User: How does this 85-residue minibinder sit on its target, a cupredoxin-like domain-containing protein from Actinomycetes?

Target: MALELAGSPWAASRVAQTVGFSGAPADVAAATVVGGQQMAVITARTGSYSPENVQVRSGVPTTLVVQSVGAQGCVRSFVIRGEQKVLPVHGETRVELGVLQPGRLDYACGMGMYTGVITIV

Starting binder: DEFSEKMKLFANDFFNEVEEEVKNEKIQDIAIILLMKMYKKFKKEYENGKSLKEIAKEYIKNAKNKKARKLFKIMKKYLKKHFLQ

Here is the predicted structure of the unmutated complex.
Amino acid sequence: MALELAGSPWAASRVAQTVGFSGAPADVAAATVVGGQQMAVITARTGSYSPENVQVRSGVPTTLVVQSVGAQGCVRSFVIRGEQKVLPVHGETRVELGVLQPGRLDYACGMGMYTGVITIV
Amino acid sequence: DEFSEKMKLFANDFFNEVEEEVKNEKIQDIAIILLMKMYKKFKKEYENGKSLKEIAKEYIKNAKNKKARKLFKIMKKYLKKHFLQ
């Protein structure tokens, strides 16, 4: 079942998390691809971005969805590719990454206190 | 190092007070932007050899914005606490 029903970010987030290993924290999540579009989801909370590693496929138009769940402080200054976006306390922020080449793409809060990585395969 | 440690303590105090005292979401958003601008300026001047006290004194003296007066008041309070004491 490679395709996921079109739906809310909640549905996409649940599928990504349930693919993880049993009995260990799901520190790495896989993105989903629907209709030639790739979506990767991370969660911003006070003091963290999770998962800390998100794997995406190269060569596919990619959107990063940042879900804010009671996010306060530095995490609200989301920096990726040198651009800062101010995240809401609750809600989602969509970041259009475009078609990515294999490699890694780091993100961080504006002071570098909390970080994560997108691994592009 | 001393810069990172003091800046973390400052940011925690600043955001905690802004969260407690400022209920307007747009003003809270401005607080994020304002702190990041201050951080970048402090980092650049510190890397250029200025002491943290010198940087903080100049920032407190020169920082003004009528739209964000409450935020600058909170910011100056914690700059004094963490950098000038």

Model: Two binder helices meet the target. On the first, Met7 and Ala11 touch target Met111, while Lys8, Phe15 and Glu19 reach target Met113, Gly73 and Gln72, respectively. The second contributes Asp29, Ile32, Met36 and Tyr39, covering target Arg76, Ser77, Gln84, Gly110 and Met111. Every structure and binding outcome here is computed, not measured.

User: Binder Asp29 forms a salt bridge with target Arg76. Is Asp29→Glu affinity-enhancing, affinity-reducing or neutral?

Model: Affinity-reducing, by prediction, so the starting design remains the incumbent, the best so far. No reliable pose emerges. The charge is unchanged, so the extra length may fit poorly.

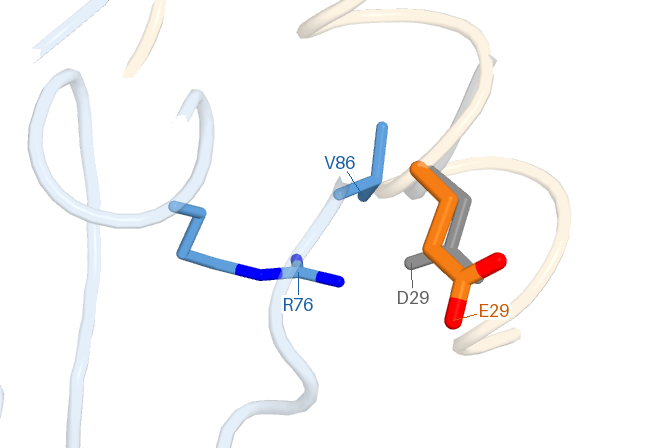
Asp29→Glu overlaid on the earlier pose, with the old side chain gray, the new one orange, and target Arg76 and Val86 blue. Each close-up shows one of several predicted models, with close polar atoms joined by dashes; some don't hold up in repeat predictions, and the text doesn't count them.

User: Leu35 only grazes target Met111. Does Leu35→Met hurt binding?

Model: No, it is predicted to help, and this design becomes the incumbent. Met35 rests against Met111, probably because its flexible, unbranched chain reaches farther.

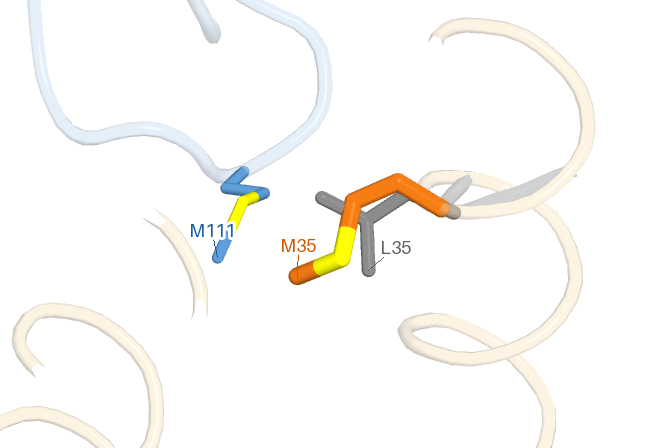
Leu35→Met beside target Met111.

User: Met36 touches target Ser77, Gln84, Gly110 and Met111. Which way does binding move with Met36→Tyr?

Model: Upward in the predictions, and the change is kept. Tyr36 lies against Val79, Gln84 and Gly110, while binder Phe10 gains contact with Met111 and Tyr39 with Gly110. A flat ring plausibly suits the surface that glycine leaves open.

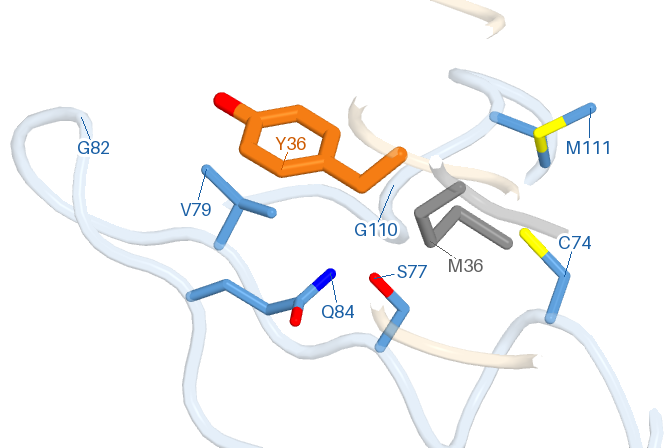
Met36→Tyr among target Ser77, Val79, Gln84, Gly110 and Met111.

User: Ile32 now contacts target Arg76, Ser77 and Val86, with a backbone hydrogen bond to Gln84. Does Ile32→Thr improve recognition?

Model: No, predicted recognition worsens. Thr32 keeps only Ser77, suggesting that a smaller, more polar side chain cannot span this patch.

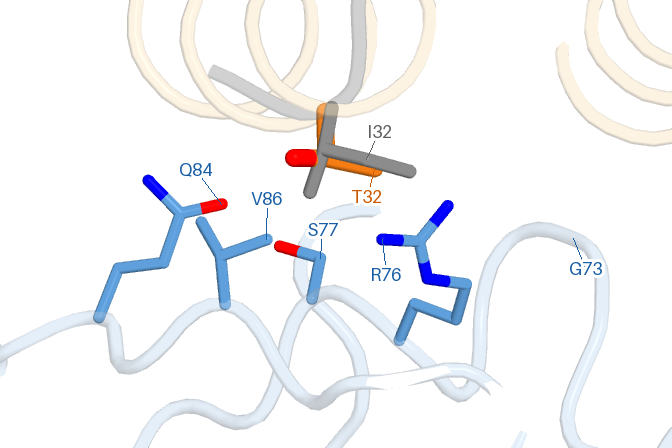
Ile32→Thr near target Arg76, Ser77, Gln84 and Val86.

User: Ala11 touches target Met111, and Ile33 shares Val86 with Ile32. How does Ala11→Tyr with Ile32→Ser and Ile33→Ser look?

Model: Very poor: predicted binding falls sharply, with no dependable pose. Lost hydrophobic surface or crowding at position 11 could be responsible, but the changes cannot be separated.

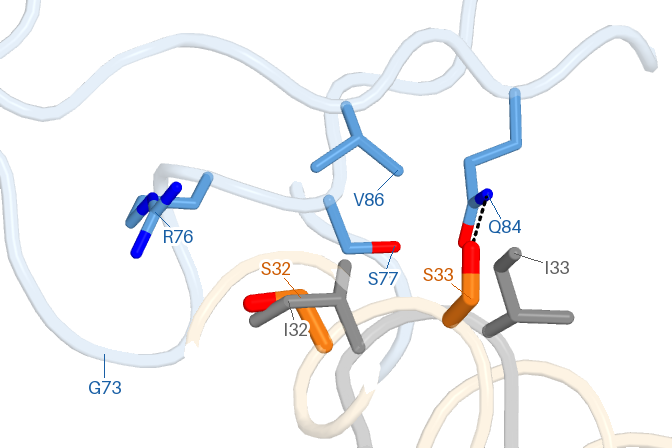
Ile32→Ser and Ile33→Ser near target Arg76, Ser77 and Val86.

User: How would you categorise Ile33→Phe alone, at that Val86 contact?

Model: As affinity-reducing in the model. Phe33 still touches Val86, so the contacts don't explain the loss; perhaps a rigid ring fits awkwardly.

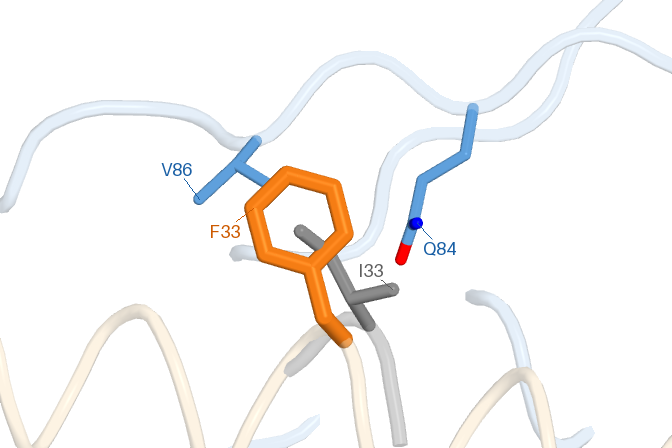
Ile33→Phe beside target Gln84 and Val86.

User: Lys8 meets target Met113, Phe15 covers Gly73 and Cys74, and Tyr36 lies on Val79, Gln84 and Gly110. Do Lys8→Tyr, Phe15→Trp and Tyr36→Leu together hurt?

Model: Yes, predicted binding suffers badly, and the binder has no convincing placement. Added bulk on the first helix and the missing ring on the second are both possible causes.

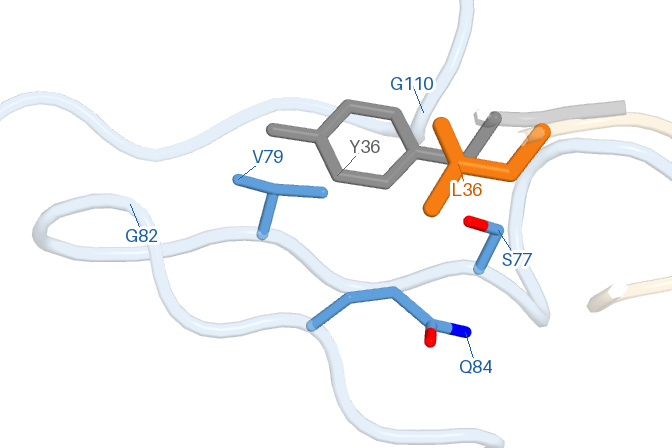
Tyr36→Leu near target Val79, Gln84 and Gly110.

User: Back at Ile33, against target Val86, which direction does Ile33→Met take binding?

Model: Neither, as far as the predictions show, so the incumbent stays. Met33 just brushes Gln84 and Val86. A flexible hydrophobic chain seems to be tolerated where the ring is not.

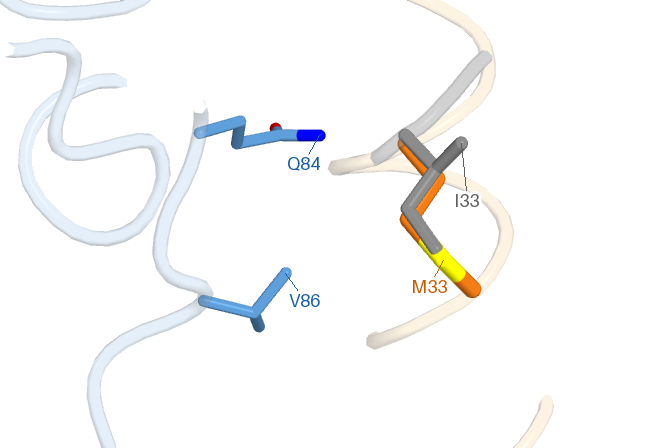
Ile33→Met beside target Gln84 and Val86.

User: Does Tyr36→Asp, replacing the ring on target Val79, Gln84 and Gly110, improve recognition?

Model: No, modelled recognition is far worse. Asp36 hydrogen-bonds to Ser77 but gives up the ring's packing, and the Phe10 contact with Met111 and Tyr39 contact with Gly110 disappear. A short, charged group probably covers this partly nonpolar surface poorly.

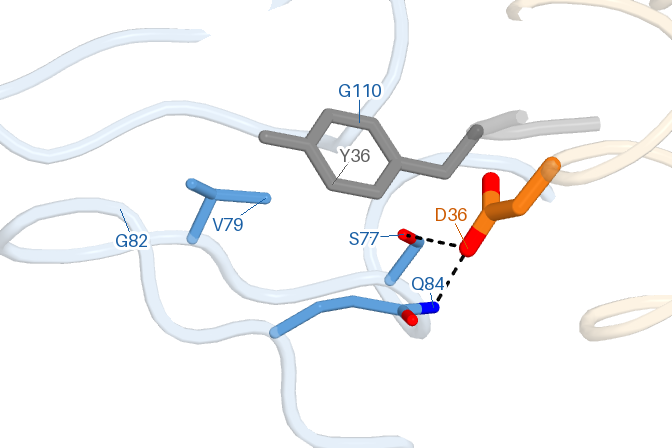
Tyr36→Asp near target Ser77, Val79, Gln84 and Gly110.

User: Met7 leans on target Met111. How does Met7→Phe look?

Model: Promising: predicted binding improves, making this the incumbent. Phe7 keeps the contact, and aromatic rings often pair well with methionine sulfur, which may explain the gain. The same Phe10 and Tyr39 contacts vanish here too, so they appear dispensable.

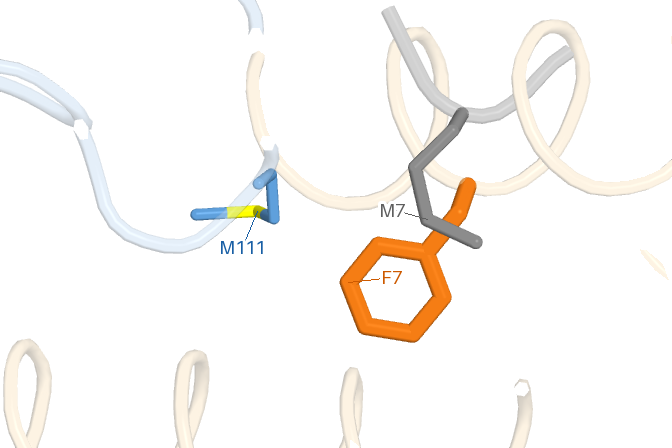
Met7→Phe against target Met111.

User: Ala11 and Tyr39 touch target Met111, and Glu19 packs against and hydrogen-bonds to Gln72. How do you categorise Ala11→Val, Glu19→Asn and Tyr39→Met together?

Model: Strongly affinity-reducing, by prediction. Val11 and Met39 still reach Met111, but Asn19 only skims Gln72 and Gly73. The lost hydrogen bond may contribute, though no change is isolated.

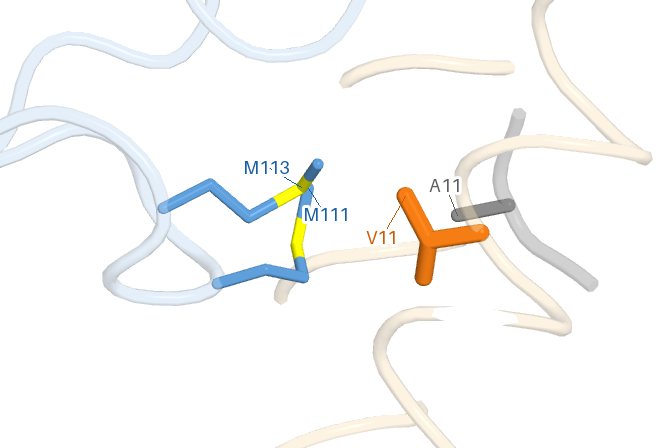
Ala11→Val near target Met111 and Met113.

User: Does combining Glu19→Phe, Ile33→Leu and Tyr36→Phe hurt? The old residues meet target Gln72, Val86 and the Val79 patch, respectively.

Model: Yes, expected binding drops steeply. All three keep their packing partners, but position 19 loses its hydrogen bond and position 36 its hydroxyl. Either might matter, as might leucine's shape.

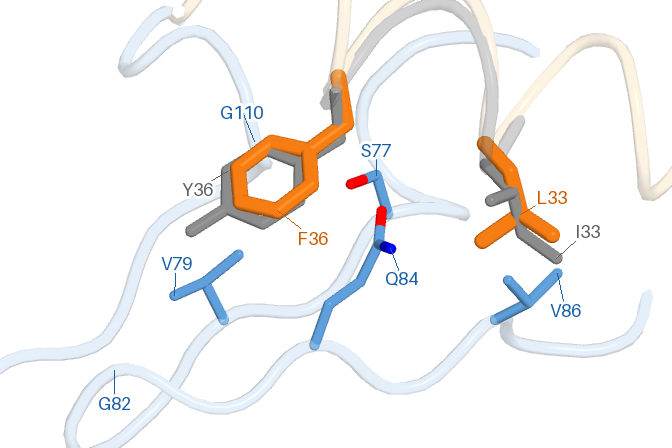
Tyr36→Phe and Ile33→Leu near target Val79, Gln84, Val86 and Gly110.

User: Phe7, Phe15 and Tyr39 all contact target Met111, with Phe15 also on Gly73 and Cys74. Where does binding go with Phe7→Tyr, Phe15→Tyr and Tyr39→Ile?

Model: Downward, in the model. Each position keeps its partners, so the contacts leave the decline unexplained.

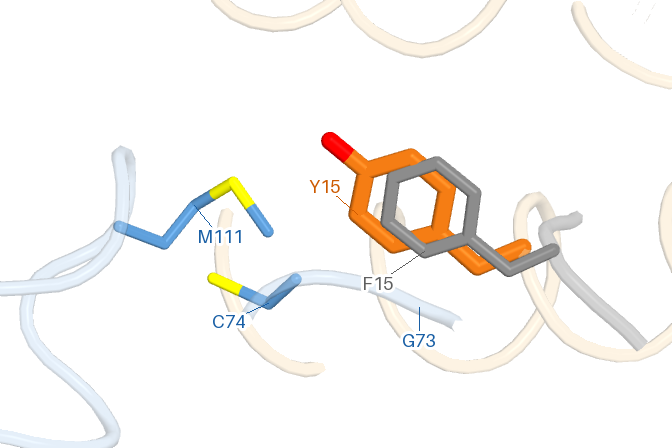
Phe15→Tyr beside target Gly73, Cys74 and Met111.

User: Glu19 bonds to target Gln72, Met35 now only brushes Met111, and Tyr36 covers the Val79 patch. Do Glu19→Lys, Met35→Ala and Tyr36→Thr improve recognition?

Model: No, predicted recognition is much worse. Lys19 touches Gln72 without the hydrogen bond, and Ala35 contacts Met111 while Ala11 loses it. Thr36 hydrogen-bonds to Ser77 and Gln84 and retains Gly110, but misses Val79. The new bonds apparently cannot offset the combined losses.

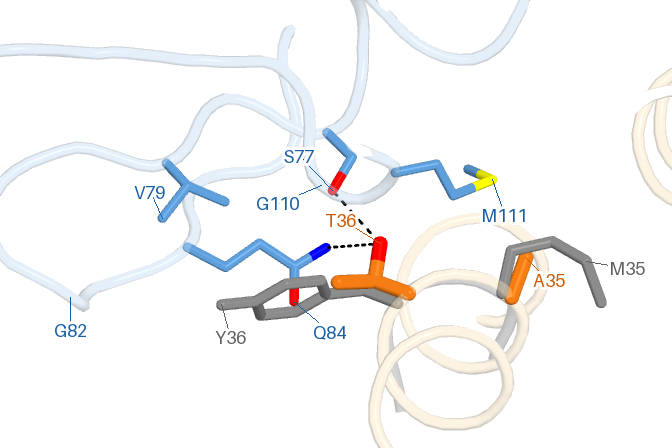
Tyr36→Thr and Met35→Ala near target Ser77, Val79, Gln84, Gly110 and Met111.

User: Asn12 makes glancing contact with target Met113. How does Asn12→Ser look?

Model: Poor; computed binding deteriorates. Ser12 has no lasting contact with the target, hinting that even this light touch is useful.

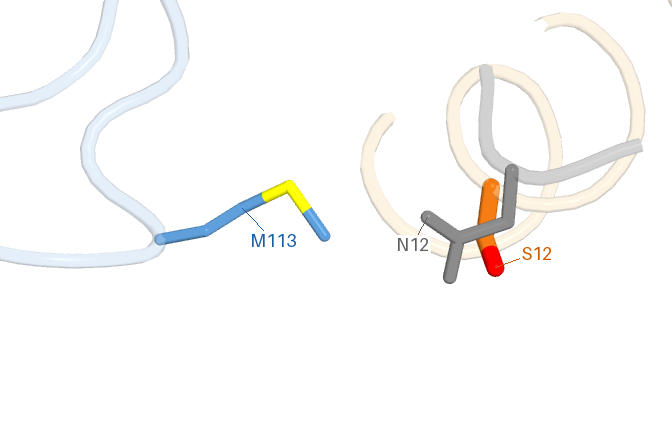
Asn12→Ser near target Met113.

User: Asp29 pairs with target Arg76, Ile32 touches Arg76 and Ser77, and both join Ile33 on Val86. What category fits Asp29→Glu, Ile32→Trp and Ile33→Asn together?

Model: Strongly affinity-reducing, by prediction, with no trustworthy pose. Glu29 alone unsettles the starting design, so the damage cannot be pinned on tryptophan's bulk or asparagine's polarity.

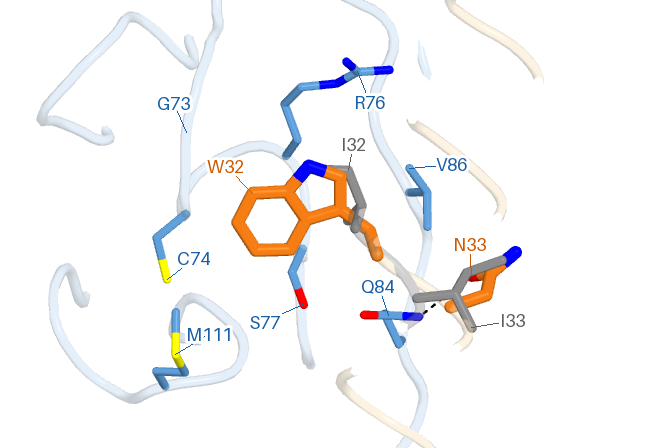
Ile32→Trp and Ile33→Asn near target Arg76, Ser77 and Val86.

User: Does Tyr36→Phe by itself hurt, given tyrosine's contacts with target Val79, Gln84 and Gly110?

Model: Yes, predicted binding weakens, although Phe36 touches the same residues. The hydroxyl seems to matter, but no specific hydrogen bond accounts for it.

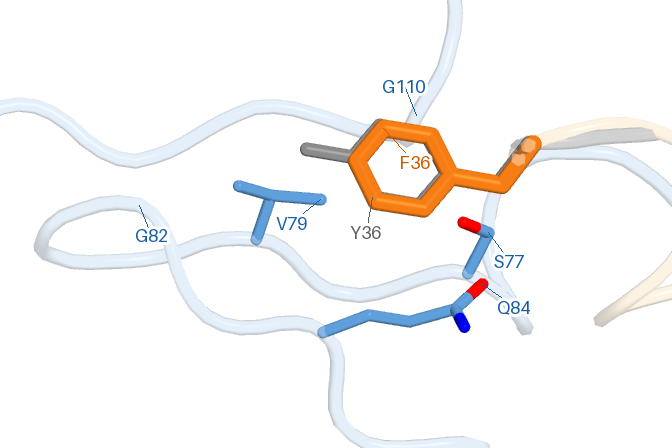
Tyr36→Phe near target Val79, Gln84 and Gly110.

User: Asp29 has its salt bridge to target Arg76 and touches Val86, while Lys37 and loop residue Ala68 make no stable target contact. Which way do Asp29→Val, Lys37→Asn and Ala68→Leu move binding?

Model: Upward, by prediction, giving a new incumbent. Val29 stays against Val86, while Arg76 now forms a salt bridge with binder Glu25 and a hydrogen bond with Gln28. Asn12 settles onto Met113, and Ala11 loses Met111. Valine may suit its nonpolar neighbour while other residues satisfy Arg76. Asn37 and Leu68 stay clear of the target, but could contribute indirectly, so credit belongs to the set.

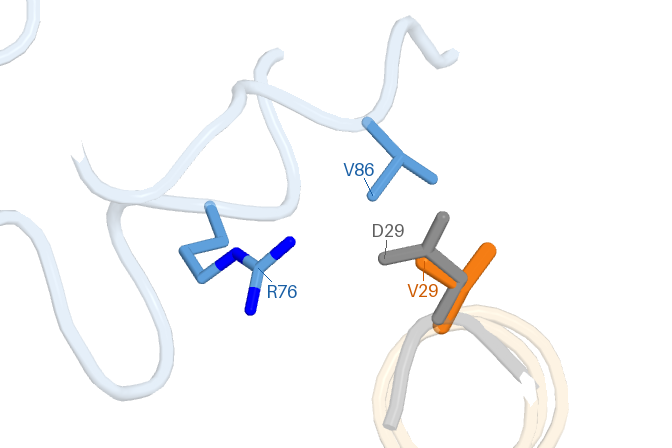
Asp29→Val beside target Arg76 and Val86.

User: Which design is best overall?

Model: That one, which carries Met7→Phe, Asp29→Val, Leu35→Met, Met36→Tyr, Lys37→Asn and Ala68→Leu. Its interface is confidently modelled, and its predicted binding is far better than the starting design's.

Final binder: DEFSEKFKLFANDFFNEVEEEVKNEKIQVIAIILMYNMYKKFKKEYENGKSLKEIAKEYIKNAKNKKLRKLFKIMKKYLKKHFLQ

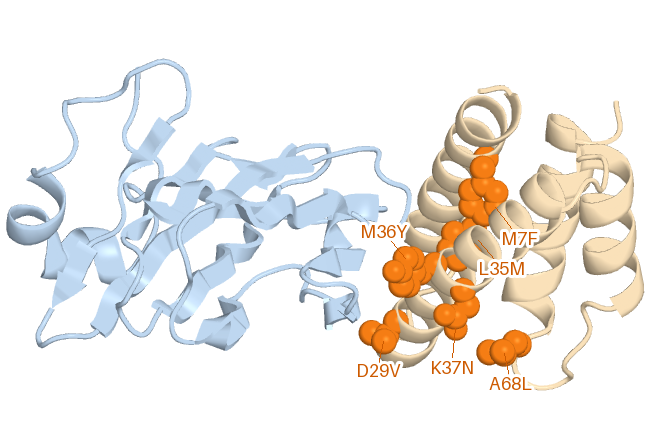
The final complex, with the target pale blue, the binder pale orange and side chains that differ from the start as orange spheres.

User: What does this target want from a binder?

Model: The predictions favor hydrophobic side chains around target Met111, particularly Phe7 and Met35, alongside the retained Phe15 and Tyr39. On the Val79, Gln84 and Gly110 patch, they prefer tyrosine at binder position 36 to methionine, phenylalanine and especially aspartate.

Near target Val86, they favor aliphatic side chains: Ile32, isoleucine or methionine at 33, and Val29 as part of its set. Target Arg76 has polar partners in Glu25 and Gln28. At the edges, binder Lys8 and Asn12 meet Met113, and Glu19 meets Gln72, though Lys8 and Glu19 are never changed alone.

They disfavor glutamate at 29, threonine at 32, phenylalanine at 33 and serine at 12, as well as trading the broad packing of Tyr36 for a small polar residue, even one that adds hydrogen bonds.